Q: The target is a CdiI immunity protein domain-containing protein from Variovorax: MSRYDDNPFLRLLDCYILNAIGELDDDQRDVLVALEPKLHQTLGASGSWHEVVATQMGFVDTVPDKIRAFWLGYIEAARVQGLPAVPGEFVKSFVNQNFPHMESGDSALH

The starting design is a 63-residue minibinder: MSVEEKIEEAKRLGKDLSRKFREALARAERDIKEGSEEERRKALQLLRFLHIEARFNAMVAAQ

The two are predicted to dock like this:
């Protein structure tokens, strides 16, 4: 499965992006809400899990409104090409573009 | 915490993370020291990200 096996933080980042575009499922959201006390303790922060991620990371270009704008552009590009808009593929592409070091492993898929 | 302290803590916490993590941290360190104003600004943002990534992953590993 898991692009997350070598980097648990990647799960948190993927969920942050999914949440911004309205595609995070309720089960995953519940897990992250339950994680909030550990996030507060570990990162010295307060607020909801997604606010902690946004604030602690300090990336202006990854605020929810900008992520949603990129998502709408992805949807339009998919529509023009006759391809489905797939949230998981958008998230992977967004992460690869903005945080390329997050790809796990030693290039097994390169 | 100073930039240098963040770099050193990220190196310590990230020593067992991927080669790509360590390479990204090295690039950020170079760009902070030697980069243009724009490159340094981006490298400081990347350092902040890598530092938090390392702290989170260290917390998970300790469980």
């Amino acid at each position: 499965m898991s692009r997350y096996d070598d980097n648990p933080f990647l799960r948190l980042l993927d969920c942050y992006i999914l949440n911004a575009i309205g595609e995070l499922d309720d089960d995953q959201r519940d897990v992250l809400v339950a994680l909030e006390p550990k996030l507060h303790q570990t990162l010295g922060a307060s607020g909801s899990w997604h606010e902690v991620v946004a604030t602690q990371m300090g990336f202006v270009d990854t605020v929810p409104d900008k992520i949603r704008a990129f998502w709408l552009g992805y949807i339009e590009a998919a529509r023009v090409q006759g391809l489905p808009a797939v949230p998981g593929e958008f998230v992977k592409s967004f992460v690869n573009q903005n945080f390329p070091h997050m790809e796990s492993g030693d290039s097994a898929l390169h | 915490m100073s930039v240098e302290e963040k770099i050193e803590e990220a190196k310590r916490l990230g020593k067992d993370l991927s080669r790509k993590f360590r390479e990204a941290l090295a690039r950020a360190e170079r760009d902070i020291k030697e980069g243009s104003e724009e490159e340094r600004r981006k490298a400081l943002q990347l350092l902040r990200f890598l530092h938090i990534e390392a702290r989170f992953n260290a917390m998970v590993a300790a469980q």

How does it sit?

A: All structures and binding effects here are computed predictions, not measurements. The binder's third helix makes most of the contacts, laying Phe49, Ile52 and Phe56 on a largely nonpolar surface around target Phe9. Its second helix reaches target His101.

Q: The first step pairs Lys20Leu with Ile52Asn. Lys20, on the second helix, touches target His101, and Ile52 meets target Phe9, Leu43 and Gln56. Gain, loss or no change?

A: A large predicted loss, with no reliable pose. Polar asparagine may suit that greasy patch poorly, but either edit could be responsible.

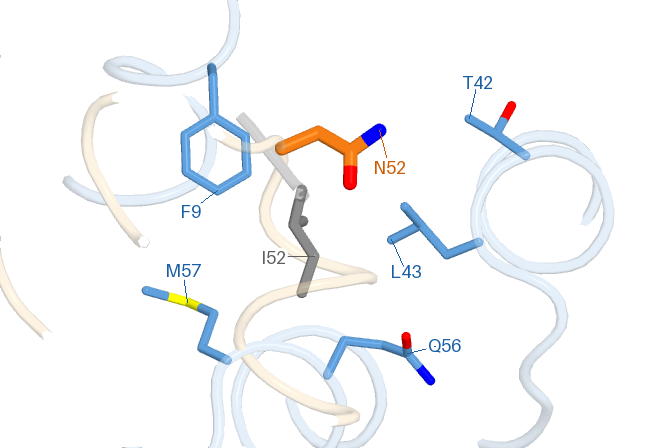
Ile52Asn overlaid on the earlier pose, old side chain gray and new orange, with target residues including Phe9, Leu43 and Gln56 in blue. Dashes in these pictures mark polar contacts in a single prediction; the discussion ignores those that don't recur across predictions.

Q: Phe56 nestles among target Pro8, Phe9, Leu12, Leu35 and Leu39, while Asn57 hydrogen-bonds to target Asn7 and the Phe9 backbone. What is expected from Phe56Trp with Asn57Asp?

A: Binding is expected to diminish sharply, and the binder's placement becomes uncertain. Tryptophan may be too bulky, or aspartate may fail because it cannot donate a hydrogen bond.

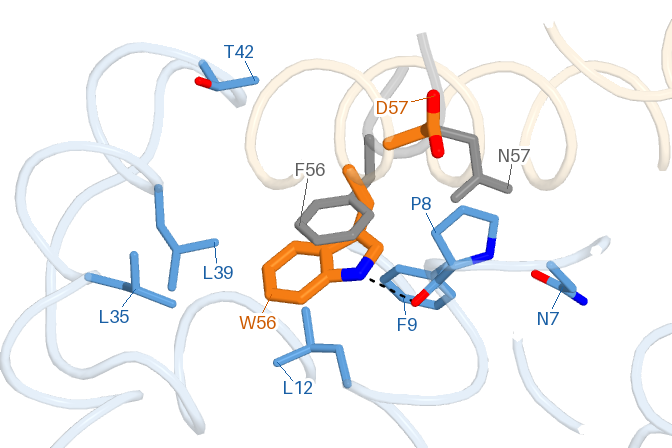
Phe56Trp and Asn57Asp beside target Asn7, Phe9 and Leu12.

Q: Gln63, at the binder's tip, only grazes target Lys38. What's the likely effect of Gln63Trp?

A: Likely a large loss, with no dependable pose. So faint a contact doesn't explain it.

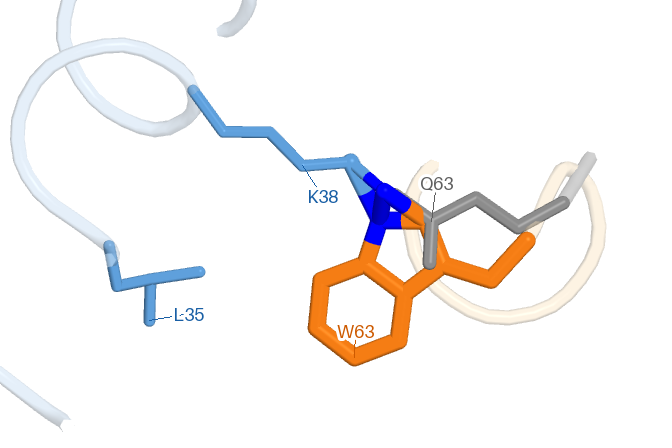
Gln63Trp near target Leu35 and Lys38.

Q: How's binding affected by Lys20Ala, which trims the side chain resting on target His101?

A: Very negatively, in the prediction, and no clear pose emerges. Alanine may offer the histidine too little to lean on.

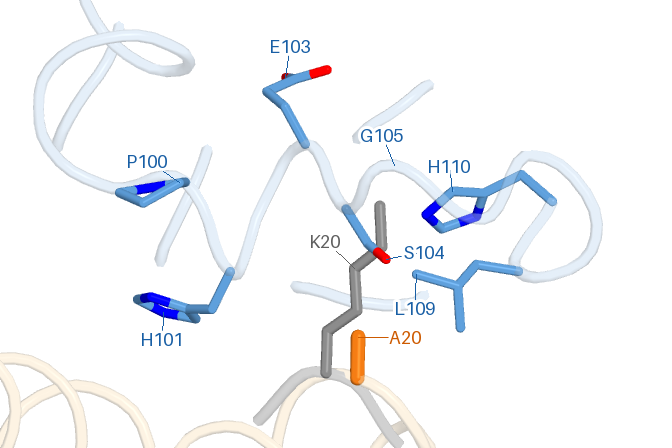
Lys20Ala with target Pro100, His101 and Glu103.

Q: Glu53 hydrogen-bonds to target Asn7 and His101 and touches Phe9 and Met102. Does Glu53Asp, with Gln63Arg near target Lys38, improve the fit?

A: No, predicted binding worsens greatly, without a settled pose. Shorter aspartate may not span both partners, though the edits can't be separated.

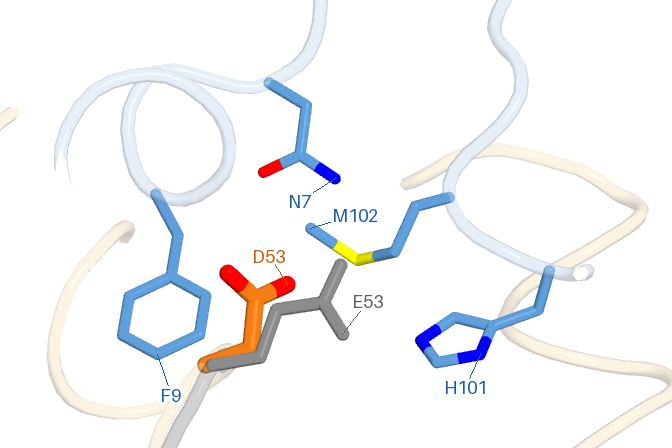
Glu53Asp overlaid on the earlier pose, with target Asn7 and His101.

Q: Gain, loss or no change from Glu53Tyr alone, at that link between target Asn7 and His101?

A: A large computed loss, again with uncertain placement. A bulky ring probably cannot reproduce the carboxylate's hydrogen bonds.

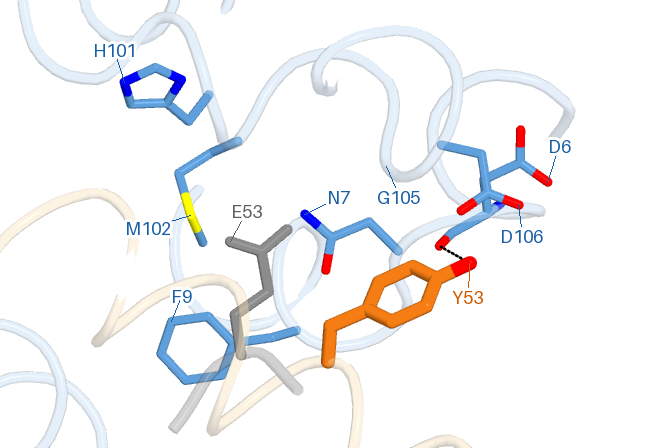
Glu53Tyr among target Asn7, Phe9 and His101.

Q: Phe49 contacts target Phe9, Leu13, Met57, Phe59, Phe99, His101 and Met102. In short, what is expected from Phe49Val?

A: It is expected to enhance binding, and becomes the baseline. The binder shifts, with Val49 against target Val52, Gln56 and Phe99. Binder Arg48 gains a salt bridge to target Glu51, and binder Gln45 moves to target Thr55. The smaller side chain may let the helix seat more comfortably.

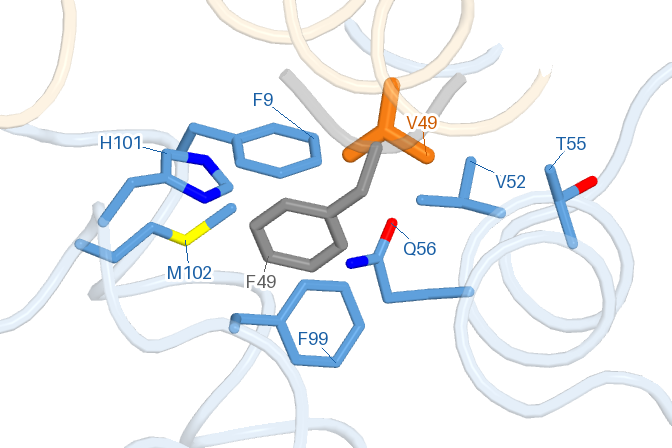
Phe49Val with target Val52, Gln56 and Phe99.

Q: On that baseline, Lys20 still touches target His101. What's the likely effect of Lys20Thr?

A: Likely no real change, so lysine stays. In a shifted pose, threonine keeps the His101 contact and hydrogen-bonds to its backbone, perhaps making up for being shorter.

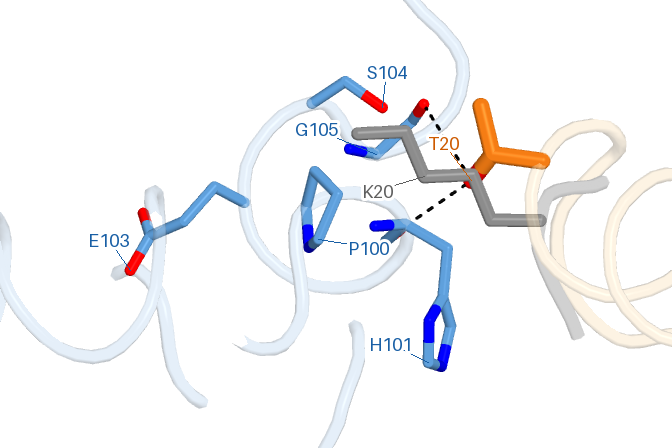
Lys20Thr beside target Pro100 and His101.

Q: Phe21 brushes target His101, and Met59 lies against target Lys38, Gln41 and Thr42. How's binding affected by Phe21Val with Met59Gln?

A: Predicted binding falls steeply, leaving no trustworthy pose. Valine might loosen the binder's own fold, or glutamine might weaken nonpolar packing.

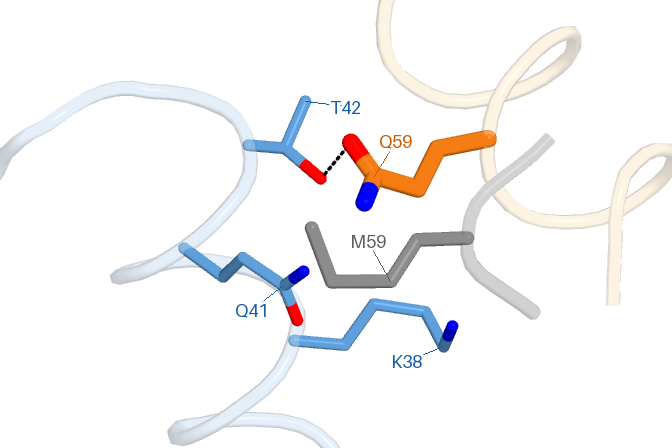
Met59Gln with target Lys38, Gln41 and Thr42.

Q: Gln45 rests on target Thr55. Does Gln45Val improve complementarity?

A: No, modelled binding is far worse. Valine finds no stable contact, and binder Arg48 loses its salt bridge. That bridge also vanishes harmlessly with Lys20Thr, so the contacts explain little.

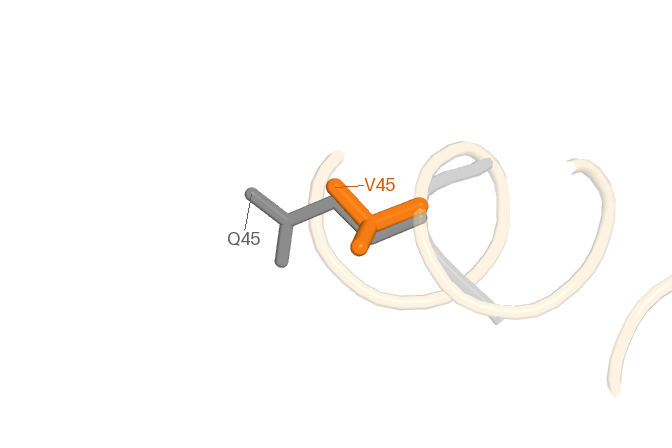
Gln45Val, with the old binder overlaid on the new pose and no target residue close enough to draw.

Q: Glu53 still links target Asn7 and His101. Gain, loss or no change from Glu53Arg?

A: A large predicted loss, with no convincing pose. Taken with aspartate and tyrosine, this suggests the site needs glutamate's reach and hydrogen-bond acceptors.

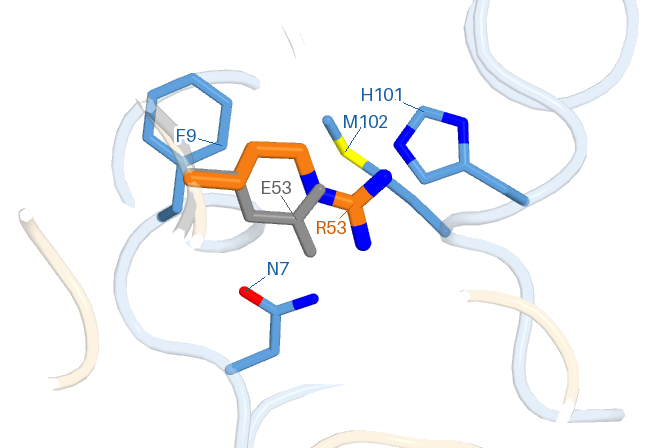
Glu53Arg overlaid on the earlier pose, with target Asn7 and His101.

Q: Arg55 touches target Thr42 and hydrogen-bonds to its backbone. What should I expect from Arg55Leu?

A: Expect much weaker binding, with the placement unresolved. Leucine's side chain cannot donate that hydrogen bond, a plausible cause.

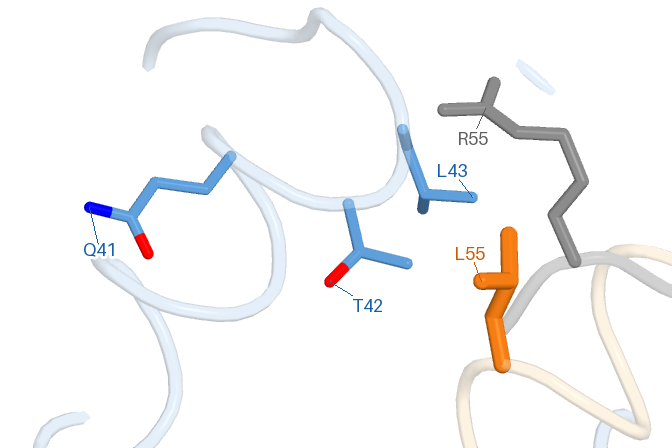
Arg55Leu near target Gln41, Thr42 and Leu43.

Q: What's the likely effect of Met59Trp, where methionine meets target Lys38, Gln41 and Thr42?

A: Likely a loss. Tryptophan keeps Lys38 and Thr42 and adds a hydrogen bond to the latter, but the binder moves. Flexible methionine may follow this surface better than a rigid ring.

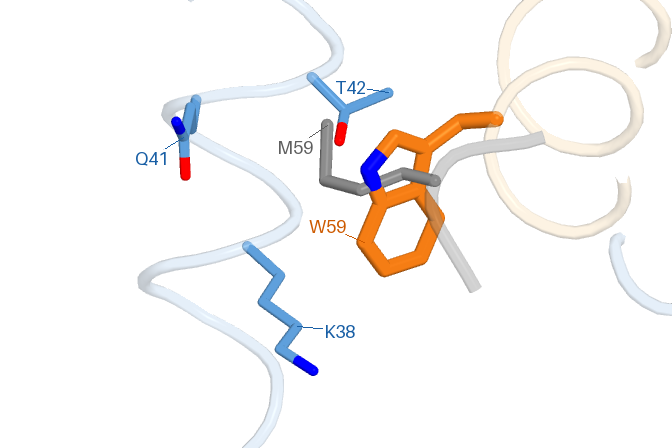
Met59Trp beside target Lys38, Gln41 and Thr42.

Q: Asn57 bonds to target Asn7 and the Phe9 backbone, and touches Pro8. How's binding affected by Asn57Ile?

A: Very negatively, as modelled. The pose shifts and isoleucine retains only Pro8, suggesting that packing cannot replace those hydrogen bonds.

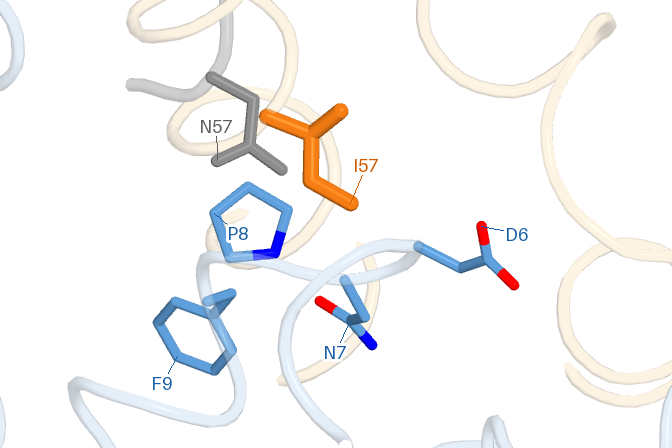
Asn57Ile with target Asn7, Pro8 and Phe9.

Q: Phe56 now contacts target Pro8, Phe9, Leu12, Leu35, Lys38 and Leu39. Does Phe56Tyr improve the fit?

A: Yes, predicted binding improves, and the edit joins the baseline. Tyrosine keeps all but Leu35 and Lys38, while binder Arg48 and Val49 shift onto target Met57. The hydroxyl shows no hydrogen bond to the target, so the reason is unclear.

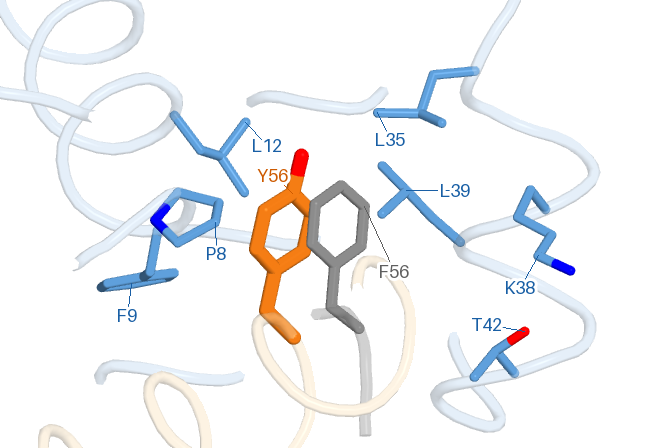
Phe56Tyr among target Pro8, Phe9, Leu12 and Leu39.

Q: Arg48 lies on target Met57 and Gly58, and Ile52 on target Phe9, Leu43, Gln56 and Met57. Gain, loss or no change from Arg48Gln with Ile52Phe?

A: A predicted gain, and both carry forward. Gln48 hydrogen-bonds to the backbone of target Thr55 and Gln56, while Phe52 trades target Leu43 for Leu12 and Val53. Polar anchoring and fuller packing may both help, but neither edit is tested alone.

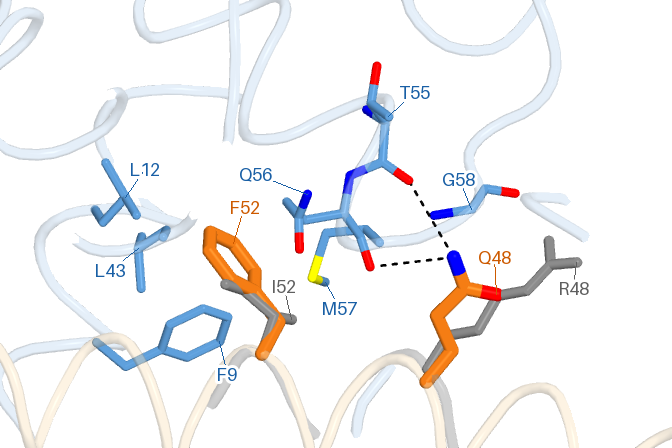
Ile52Phe and Arg48Gln with target Phe9, Leu12, Thr55 and Gln56.

Q: Tyr56 now touches target Pro8, Phe9, Leu12, Leu35 and Leu39. What is expected from the reversal, Tyr56Phe?

A: Essentially no effect is expected, so tyrosine stays. Phenylalanine touches the same residues, suggesting that here the ring matters more than the hydroxyl.

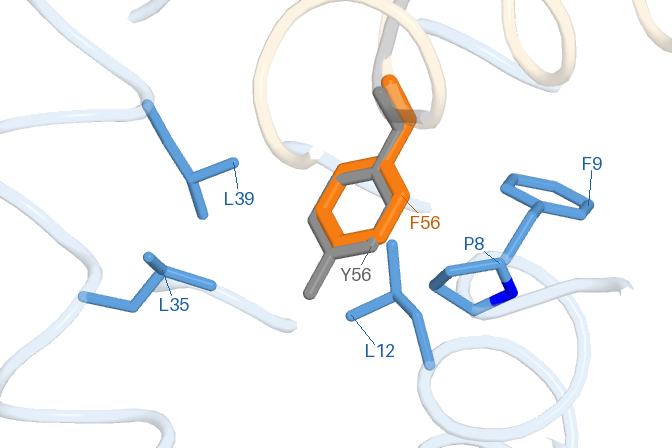
Tyr56Phe among target Phe9, Leu12, Leu35 and Leu39.

Q: Which design is best overall?

A: The one carrying Arg48Gln, Phe49Val, Ile52Phe and Phe56Tyr. Its interface is confidently modelled, and it is predicted to bind far better than the start: MSVEEKIEEAKRLGKDLSRKFREALARAERDIKEGSEEERRKALQLLQVLHFEARYNAMVAAQ

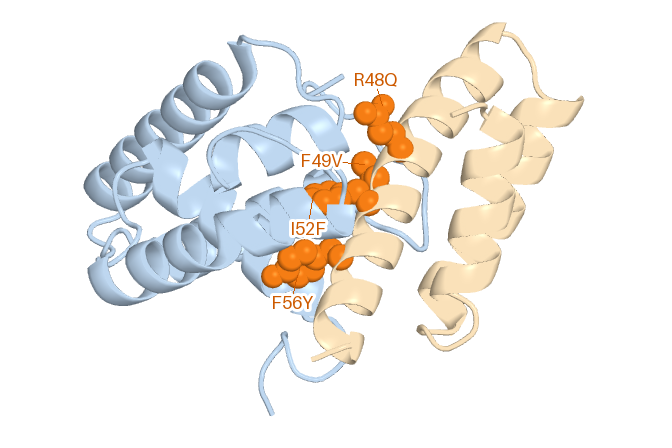
The final complex, target pale blue and binder pale orange, with changed side chains as orange spheres.

Q: What does this target want from a binder?

A: The predictions favor a helix with aromatic rings against target Phe9 and Leu12: tyrosine or phenylalanine at binder position 56, and phenylalanine at 52, paired with a backbone-bonding glutamine at 48. They prefer compact valine to phenylalanine at 49, and flexible methionine at 59.

Around that core, they favor binder Glu53 and Asn57 bonding to target Asn7, a hydrogen-bond donor like arginine at 55, and lysine or threonine at 20. They argue against replacing those polar anchors, and against alanine at 20, valine at 45, or tryptophan at 59 or 63.